Biochemist: The target is a carboxypeptidase regulatory-like domain-containing protein from Pseudomonadota, possibly just one domain of it: MNTTAHLLLAAALLTAPAAFAHGPAFDCYLEGAGGVKCEAGFTDGSSAAGRTIQVRDSRGKVLLEGPVAADGSYRFQAPSGDYAVTFLGGDGHDATLQSFDITQ

The starting binder is a nanobody: EVQLLESGGGEVQPGGSLRLSCAASGSTSSDSWMSWYRQAPGKQREWVSTISSRGATHYAESVKGRFTISRDNAKNTLYLQMSSLRAEDTAVYYCARQEEFGGLGLPDADYWGQGTLVTVKP

Structure prediction before any mutation:
């Protein structure tokens, strides 16, 4: 009477992804003279070099974008008004900072 | 040399709350990145949350909205406020510290604590 229950347990054990400990490591701070420095990487030790950082205005328009450098950094000049900075880490590892949280 | 010591673990019912602490001793820097990891019996260690040197926070999807990471640099202490706890949160919780960000993420952290056990009763 309960033979169908045994098949469901076996299927659940086969779906463990390799990225279980993987998350973004991302922050930005002010460097003076309107400069912003961001640092980006992943919590599994992998590099974010070449991944995209986007700076968007309050309406969502992309104002700036560019790659994370080999040392994990990305620098830009702060736009006027409110903005958000997004690290596009991929596979659900995106991270966003609002300009009001970017301090020295 | 930095040493990390976790505390605050214990037994709790589903839906309950705990606050974990990780006290750092030795020569420490405010530029560090700090993280919480956990390891359930028979499973690999998994990332829970990270806080940058300047307070930016990141969370694993499984804990977003339930856990809050914070730090007190004056006390060299990292915190994890856990709420709405579930049976699947049962694990040994470890703190980790990386002295400087250099494009490498954790788990290549410079220092690890010994762990504190959290048990959520079924």
């Amino acid at each position: 009477m309960n033979t169908t229950a045994h098949l469901l347990l076996a299927a659940a054990l086969l779906t463990a992804p390799a990225a279980f400990a993987h998350g973004p490591a991302f922050d930005c701070y002010l460097e003076g003279a309107g400069g912003v420095k961001c640092e980006a990487g992943f919590t599994d030790g992998s590099s974010a070099a070449g991944r995209t950082i986007q700076v968007r205005d309050s309406r969502g328009k992309v104002l700036l974008e560019g790659p994370v450098a080999a040392d994990g950094s990305y620098r830009f000049q702060a736009p006027s008004g409110d903005y958000a900075v997004t690290f596009l880490g991929g596979d659900g590892h995106d991270a966003t900072l609002q300009s009001f949280d970017i301090t020295q | 040399e930095v040493q990390l010591l976790e505390s605050g673990g214990g037994e709790v019912q589903p839906g309950g709350s705990l606050r974990l602490s990780c006290a750092a001793s030795g020569s420490t820097s405010s530029d560090s990145w700090m993280s919480w990891y956990r390891q359930a019996p028979g499973k690999q260690r998994e990332w829970v949350s990270t806080i940058s040197s300047r307070g930016a926070t990141h969370y694993a999807e499984s804990v977003k909205g339930r856990f809050t990471i914070s730090r007190d640099n004056a006390k060299n202490t990292l915190y994890l406020q856990m709420s709405s706890l579930r049976a699947e949160d049962t694990a040994v919780y470890y703190c980790a510290r990386q002295e400087e960000f250099g494009g490498l993420g954790l788990p290549d952290a410079d220092y690890w604590g010994q762990g504190t056990l959290v048990t959520v009763k079924p």

How does it sit on the target?

Structural biologist: Every structure and binding outcome here is computed, not measured. Numbering runs sequentially along each chain, with no antibody scheme. The binder's W33 in CDR1 lies across target strand residues A25, F26 and D27. In CDR2, S52 and A56 meet target D27, R54 rests on target Y29, and H58 hydrogen-bonds to the backbone of target F26. In CDR3, F101 covers target E39 and A40, while L106 and P107 follow the target's T43 to G45 loop. Framework residues Y37 and W47 also reach target T43.

Biochemist: Binder D31 has no stable contact, and G102 only brushes target D71. Does D31N+G102T improve or worsen binding?

Structural biologist: It improves predicted binding and becomes the reference, the best design so far, on which further substitutions are made. N31 grazes target Y29, and T102 grazes target A70, D71 and G72. Such light contacts explain little, and neither substitution can be credited alone.

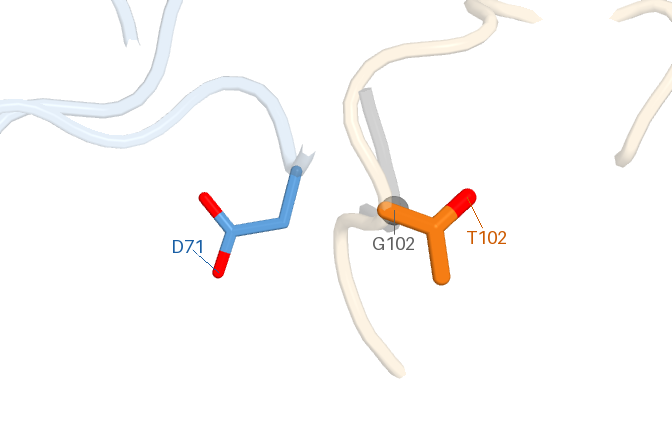
G102T beside target D71, with the old residue gray, the new one orange and the target blue. The close-ups each come from a single predicted structure, whose polar contacts are dashed; a bond that most other predictions lack is treated as absent in the text.

Biochemist: R54 leans on target Y29, while H58 contacts target P24 to F26 and bonds to the backbone there. Does R54W+H58S lose affinity?

Structural biologist: Yes, a large loss is predicted. No reliable pose emerges, so the new contacts are unknown. Losing the histidine's hydrogen bond, or a positive charge near an acidic surface, could be responsible.

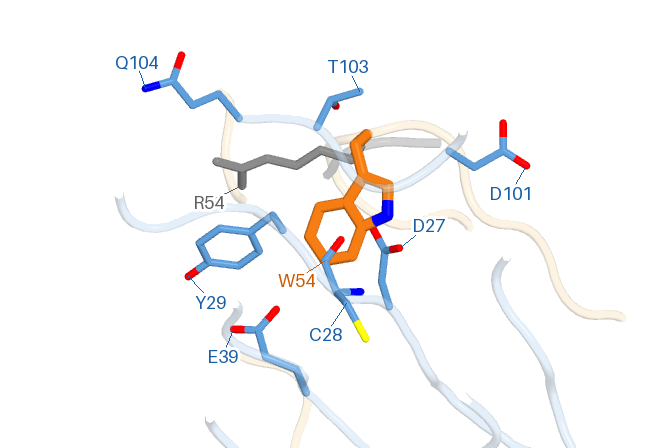
R54W laid onto the earlier design's pose, near target D27, Y29 and E39.

Biochemist: S52 hydrogen-bonds to target D27. Would S52Y bind better or worse than the reference?

Structural biologist: Worse, by prediction. Y52 spreads over target A25 to D27 and bonds to the F26 backbone instead. The pose shifts: binder R54 gains a salt bridge to target D27, but W33 loses a hydrogen bond to target E39 and A56 leaves D27. The ring probably needs more room than the original arrangement allows.

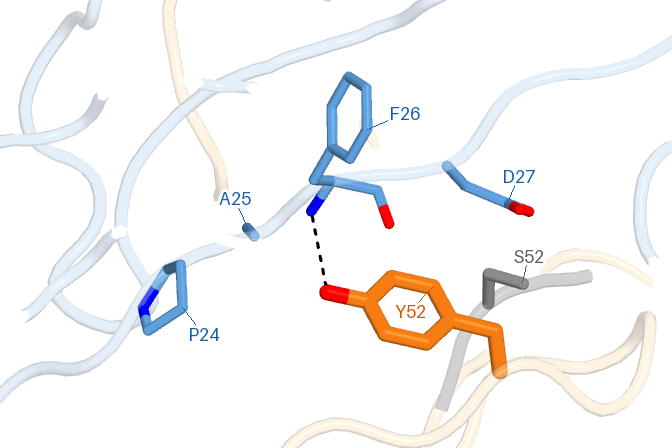
S52Y with target P24, A25, F26 and D27.

Biochemist: H58 holds the backbone of target F26, and F101 lies against target E39, A40 and G72. Is H58F+F101Y an improvement?

Structural biologist: No, it is a severe predicted regression, and the binder cannot be placed with confidence. Phenylalanine cannot make histidine's hydrogen bond, and tyrosine adds a hydroxyl to accommodate. Either might matter.

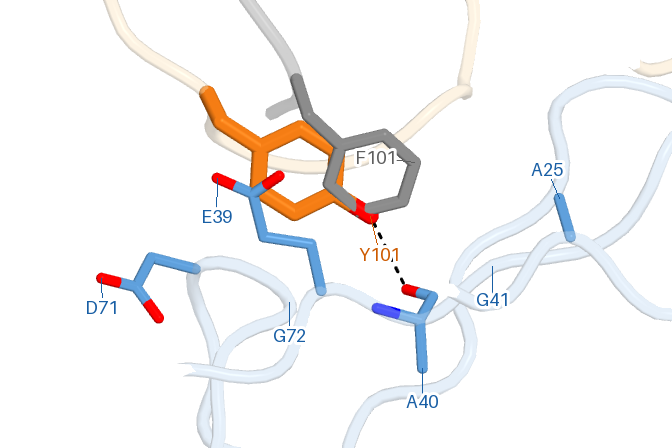
F101Y among target residues including E39, A40 and G72.

Biochemist: In CDR3, Q98 makes no lasting contact, and P107 rests on target D44 and G45. Is Q98Y+P107E likely to hurt the interaction?

Structural biologist: No, it is predicted to help greatly, and this design becomes the reference. Neither new residue keeps a contact with the target, and binder G103 loses a backbone hydrogen bond to target D71. The contacts don't explain the gain, though a change in CDR3's preferred shape is conceivable.

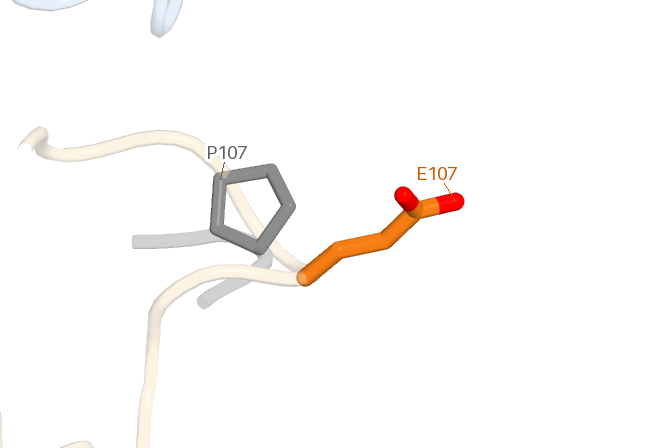
P107E with the old binder laid onto the new pose and no target residue near enough to draw.

Biochemist: F101 still covers target E39, A40 and G72. Is F101H expected to increase affinity?

Structural biologist: No, a steep decrease is expected. H101 keeps E39 and A40 but no longer reaches G72. A smaller, more polar ring probably covers this patch less effectively.

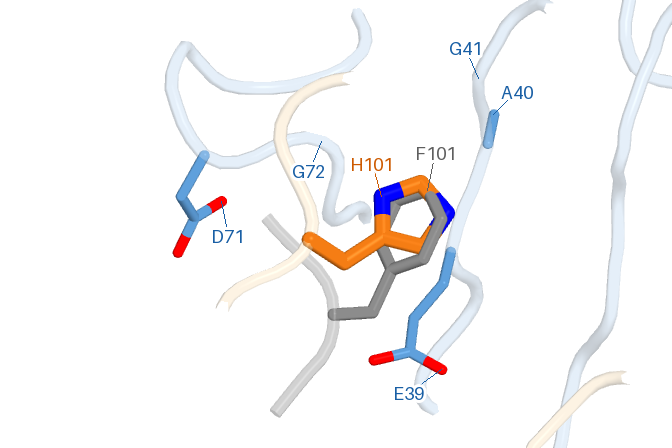
F101H with target E39, A40, G41, D71 and G72.

Biochemist: G55 in CDR2 just grazes target D27. Does G55R improve or worsen binding?

Structural biologist: It greatly worsens modelled binding. R55 finds no stable partner, despite the nearby acid. The loop may depend on backbone angles that glycine adopts most easily.

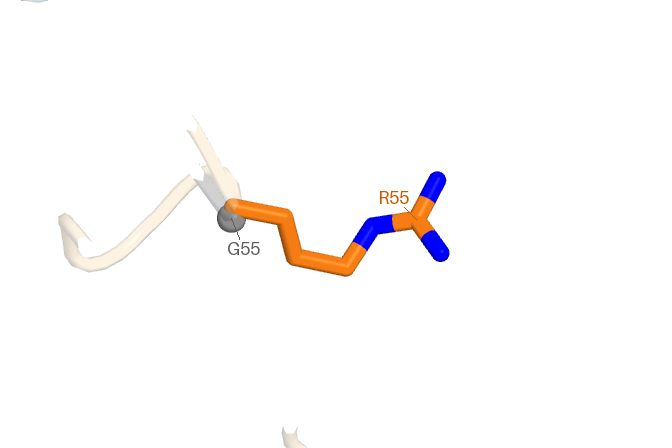
G55R, with no target residue close enough to show.

Biochemist: S52 bonds to target D27, and R54 sits against target Y29. Does S52T+R54Y lose affinity?

Structural biologist: Yes, predicted affinity falls sharply, with no trustworthy pose to inspect. Threonine's extra methyl might crowd the site, or arginine's charge might be missed, but the pair doesn't separate those possibilities.

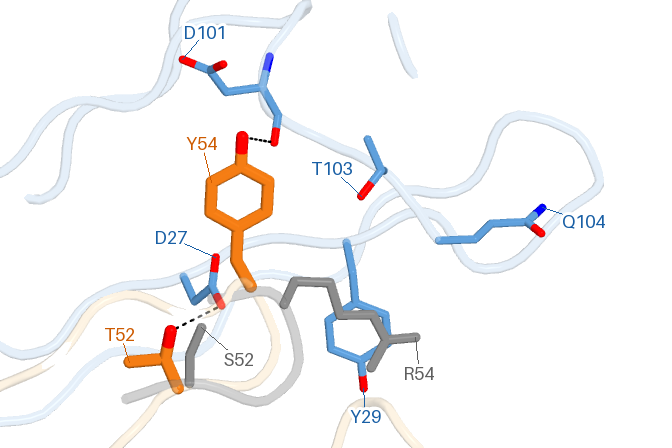
S52T+R54Y with target residues including D27 and Y29.

Biochemist: Back to F101, over target E39, A40 and G72. Would F101I bind better or worse than the reference?

Structural biologist: Worse, in the prediction. I101 retains E39 and A40 and loses G72, while binder L104 picks up target G41. The penalty is milder than with histidine, suggesting that hydrophobicity matters here, along with phenylalanine's breadth.

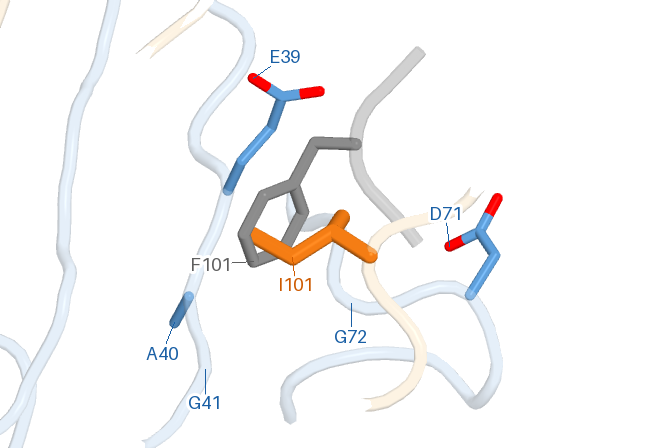
F101I beside target E39, A40, G41, D71 and G72.

Biochemist: D108 in CDR3 has no consistent target contact. Does D108N represent an improvement?

Structural biologist: Yes, a predicted improvement, and it is carried into the reference. N108 lightly touches target G45. An amide may suit the space beside that loop, although so faint a contact is an incomplete explanation.

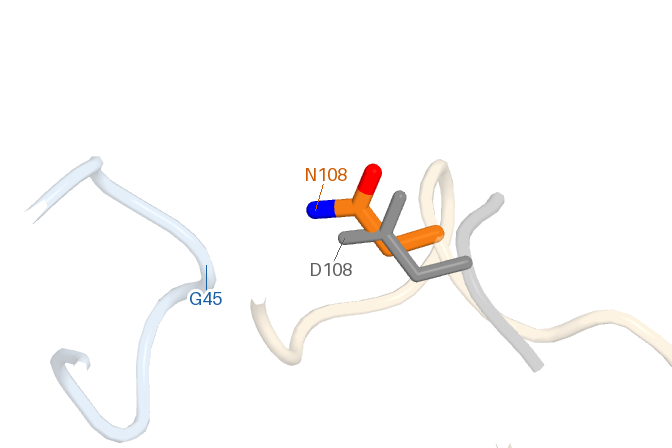
D108N beside target G45.

Biochemist: With S52 bonded to target D27 and N108 brushing target G45, is S52N+N108H likely to hurt?

Structural biologist: Yes, it is predicted to hurt badly. Yet N52 still bonds to D27, H108 settles against G45, and binder R54 gains a salt bridge to D27. Binder W33 does lose its packing against target E39, but the contacts don't clearly account for so large a drop.

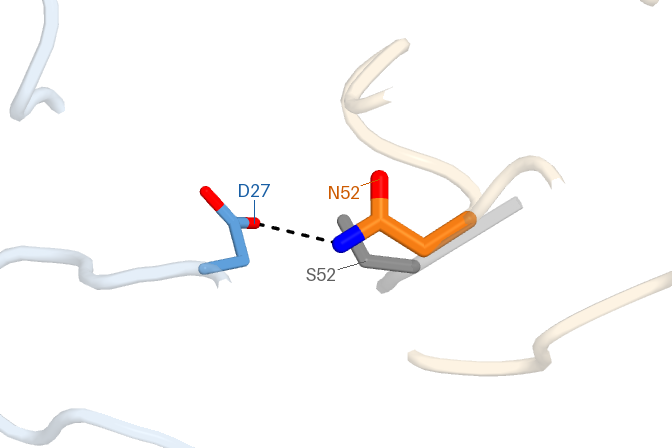
S52N next to target D27.

Biochemist: S53 in CDR2 skims target Y29 and E39. Is S53M expected to increase affinity?

Structural biologist: No, a large decrease is expected. M53 makes no sustained contact. Binder N31 gains a hydrogen bond to target E39, while W33 stops packing against that glutamate. The longer side chain may disturb its neighbors.

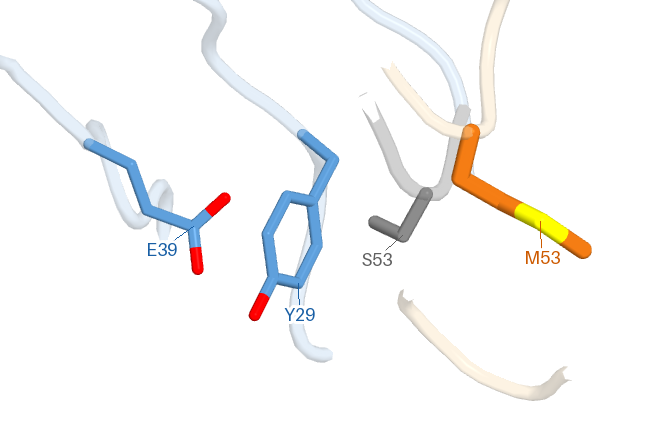
S53M with target Y29 and E39.

Biochemist: N108 has only that light touch on target G45. Does N108S improve or worsen binding?

Structural biologist: It worsens computed binding considerably. S108 loses the touch, and binder W33 again loses its packing against target E39. Serine is neutral too, so asparagine's advantage over aspartate probably involves its shape or amide group, beyond the removal of charge.

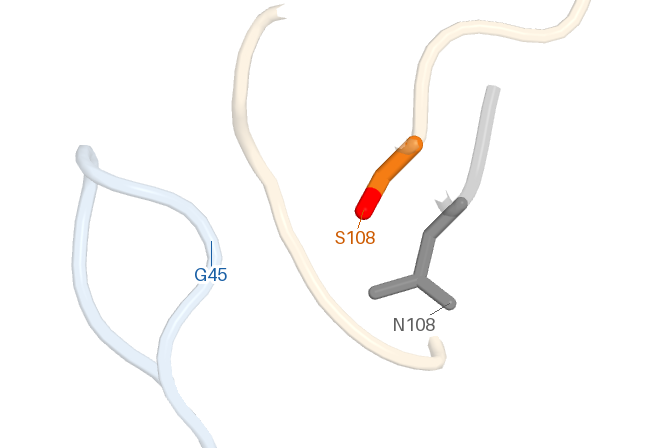
N108S near target G45.

Biochemist: N31 grazes target Y29, and A56 sits against target D27. Does N31L+A56T lose affinity?

Structural biologist: Yes, a great deal in the prediction. L31 still grazes Y29, and T56 adds a hydrogen bond to D27. Binder R54 gains a salt bridge to D27 and bonds to the backbones of target C28 and D101. These additions leave the loss unexplained, and show that extra polar contacts need not make a better design.

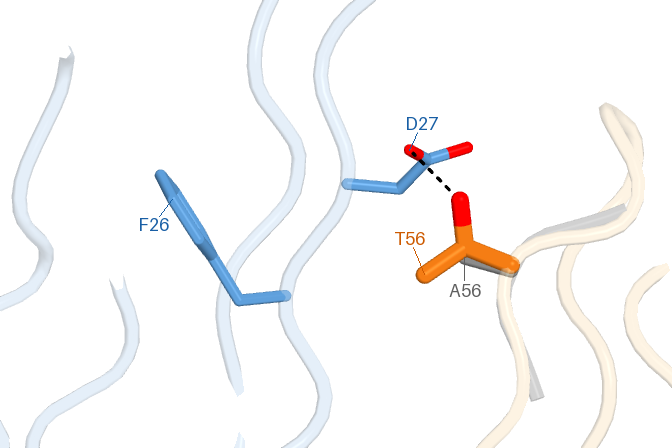
A56T with target F26 and D27.

Biochemist: W33 spans target A25, F26, D27 and E39, and hydrogen-bonds to E39. Would W33H bind better or worse than the reference?

Structural biologist: Far worse, as modelled, and no dependable placement is found. Histidine is probably too small to cover the strand and reach the glutamate at once, as the indole does.

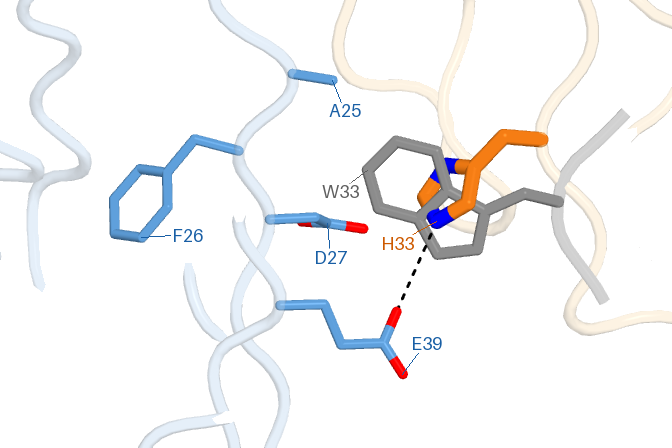
W33H with target A25, F26, D27 and E39.

Biochemist: A56 rests against target D27. Is A56G an improvement?

Structural biologist: No, a major regression is predicted. G56 makes a backbone hydrogen bond to D27, but the packing is gone, and added contacts from binder F101 and L104 don't compensate. Alanine's methyl may both fill space and steady the loop.

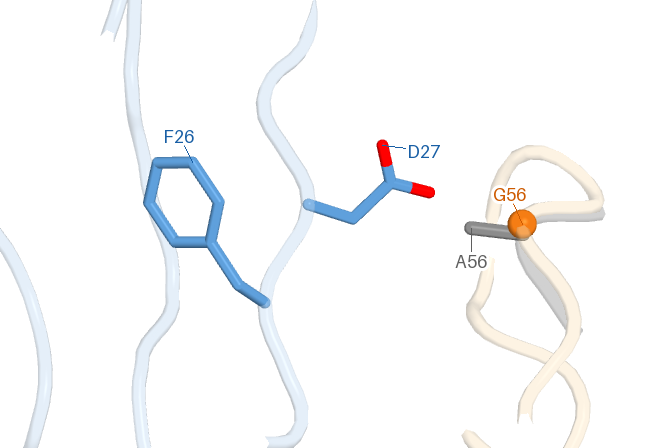
A56G beside target F26 and D27.

Biochemist: In this reference, H58 touches target A25 and bonds to the F26 backbone, while F101 covers target E39 and A40. Is H58F+F101L likely to hurt?

Structural biologist: Yes, the predicted harm is large. F58 lies against A25 and F26 without the hydrogen bond, and L101 keeps only A40. Either loss could contribute.

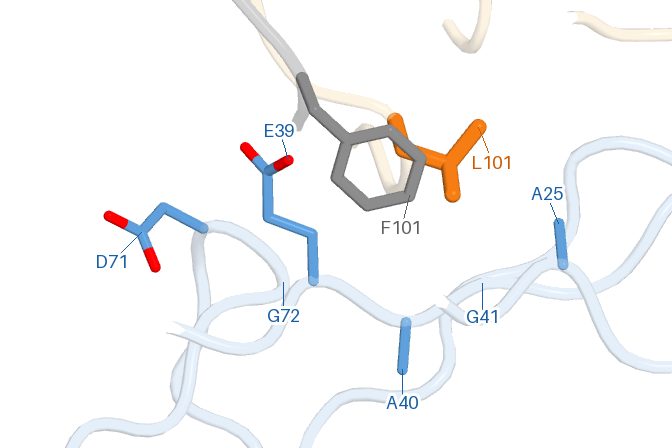
F101L among target residues including E39, A40 and G41.

Biochemist: F101 contacts target E39 and A40, and G105, also in CDR3, skims target T43 to G45. Is F101Q+G105S expected to increase affinity?

Structural biologist: No, a sharp decrease is expected. Q101 holds no stable contact, and S105 brushes only G45. The binder shifts, with W33 leaving target E39 and W47 trading target T43 for F20 and H22. A polar residue at 101 or a less flexible loop could be the cause.

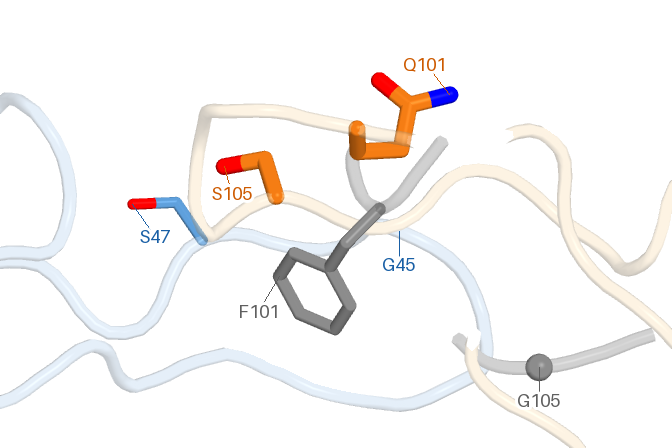
F101Q+G105S near target G45 and S47, with the old binder laid onto the new pose.

Biochemist: Which design ranks highest overall?

Structural biologist: The one carrying D31N+Q98Y+G102T+P107E+D108N, which has a confidently modelled interface and is predicted to bind far better than the start. Its sequence is: EVQLLESGGGEVQPGGSLRLSCAASGSTSSNSWMSWYRQAPGKQREWVSTISSRGATHYAESVKGRFTISRDNAKNTLYLQMSSLRAEDTAVYYCARYEEFTGLGLENADYWGQGTLVTVKP

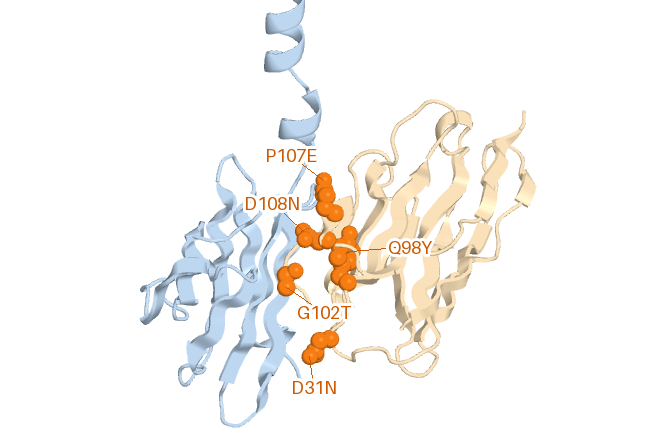
The whole final complex, with the target pale blue, the binder pale orange and side chains that differ from the start as orange spheres.

Biochemist: What does this target want from a binder?

Structural biologist: The predictions favor broad aromatic side chains over its strands: W33 bridging target A25 to D27 and E39, and F101 on target E39 and A40. Around target D27 they favor small residues, with S52 supplying a hydroxyl and A56 a methyl. H58 bonds to the target's F26 backbone and R54 lies on target Y29, though both are varied only alongside other substitutions. Framework W47, never varied, rests on target T43.

At the margins, the predictions favor N108 and the pairs Y98 with E107 and N31 with T102, despite little or no direct contact. They argue against bulk at binder positions 52, 53 and 55, removing the methyl at 56, serine at 108, and smaller or more polar side chains at 33 and 101.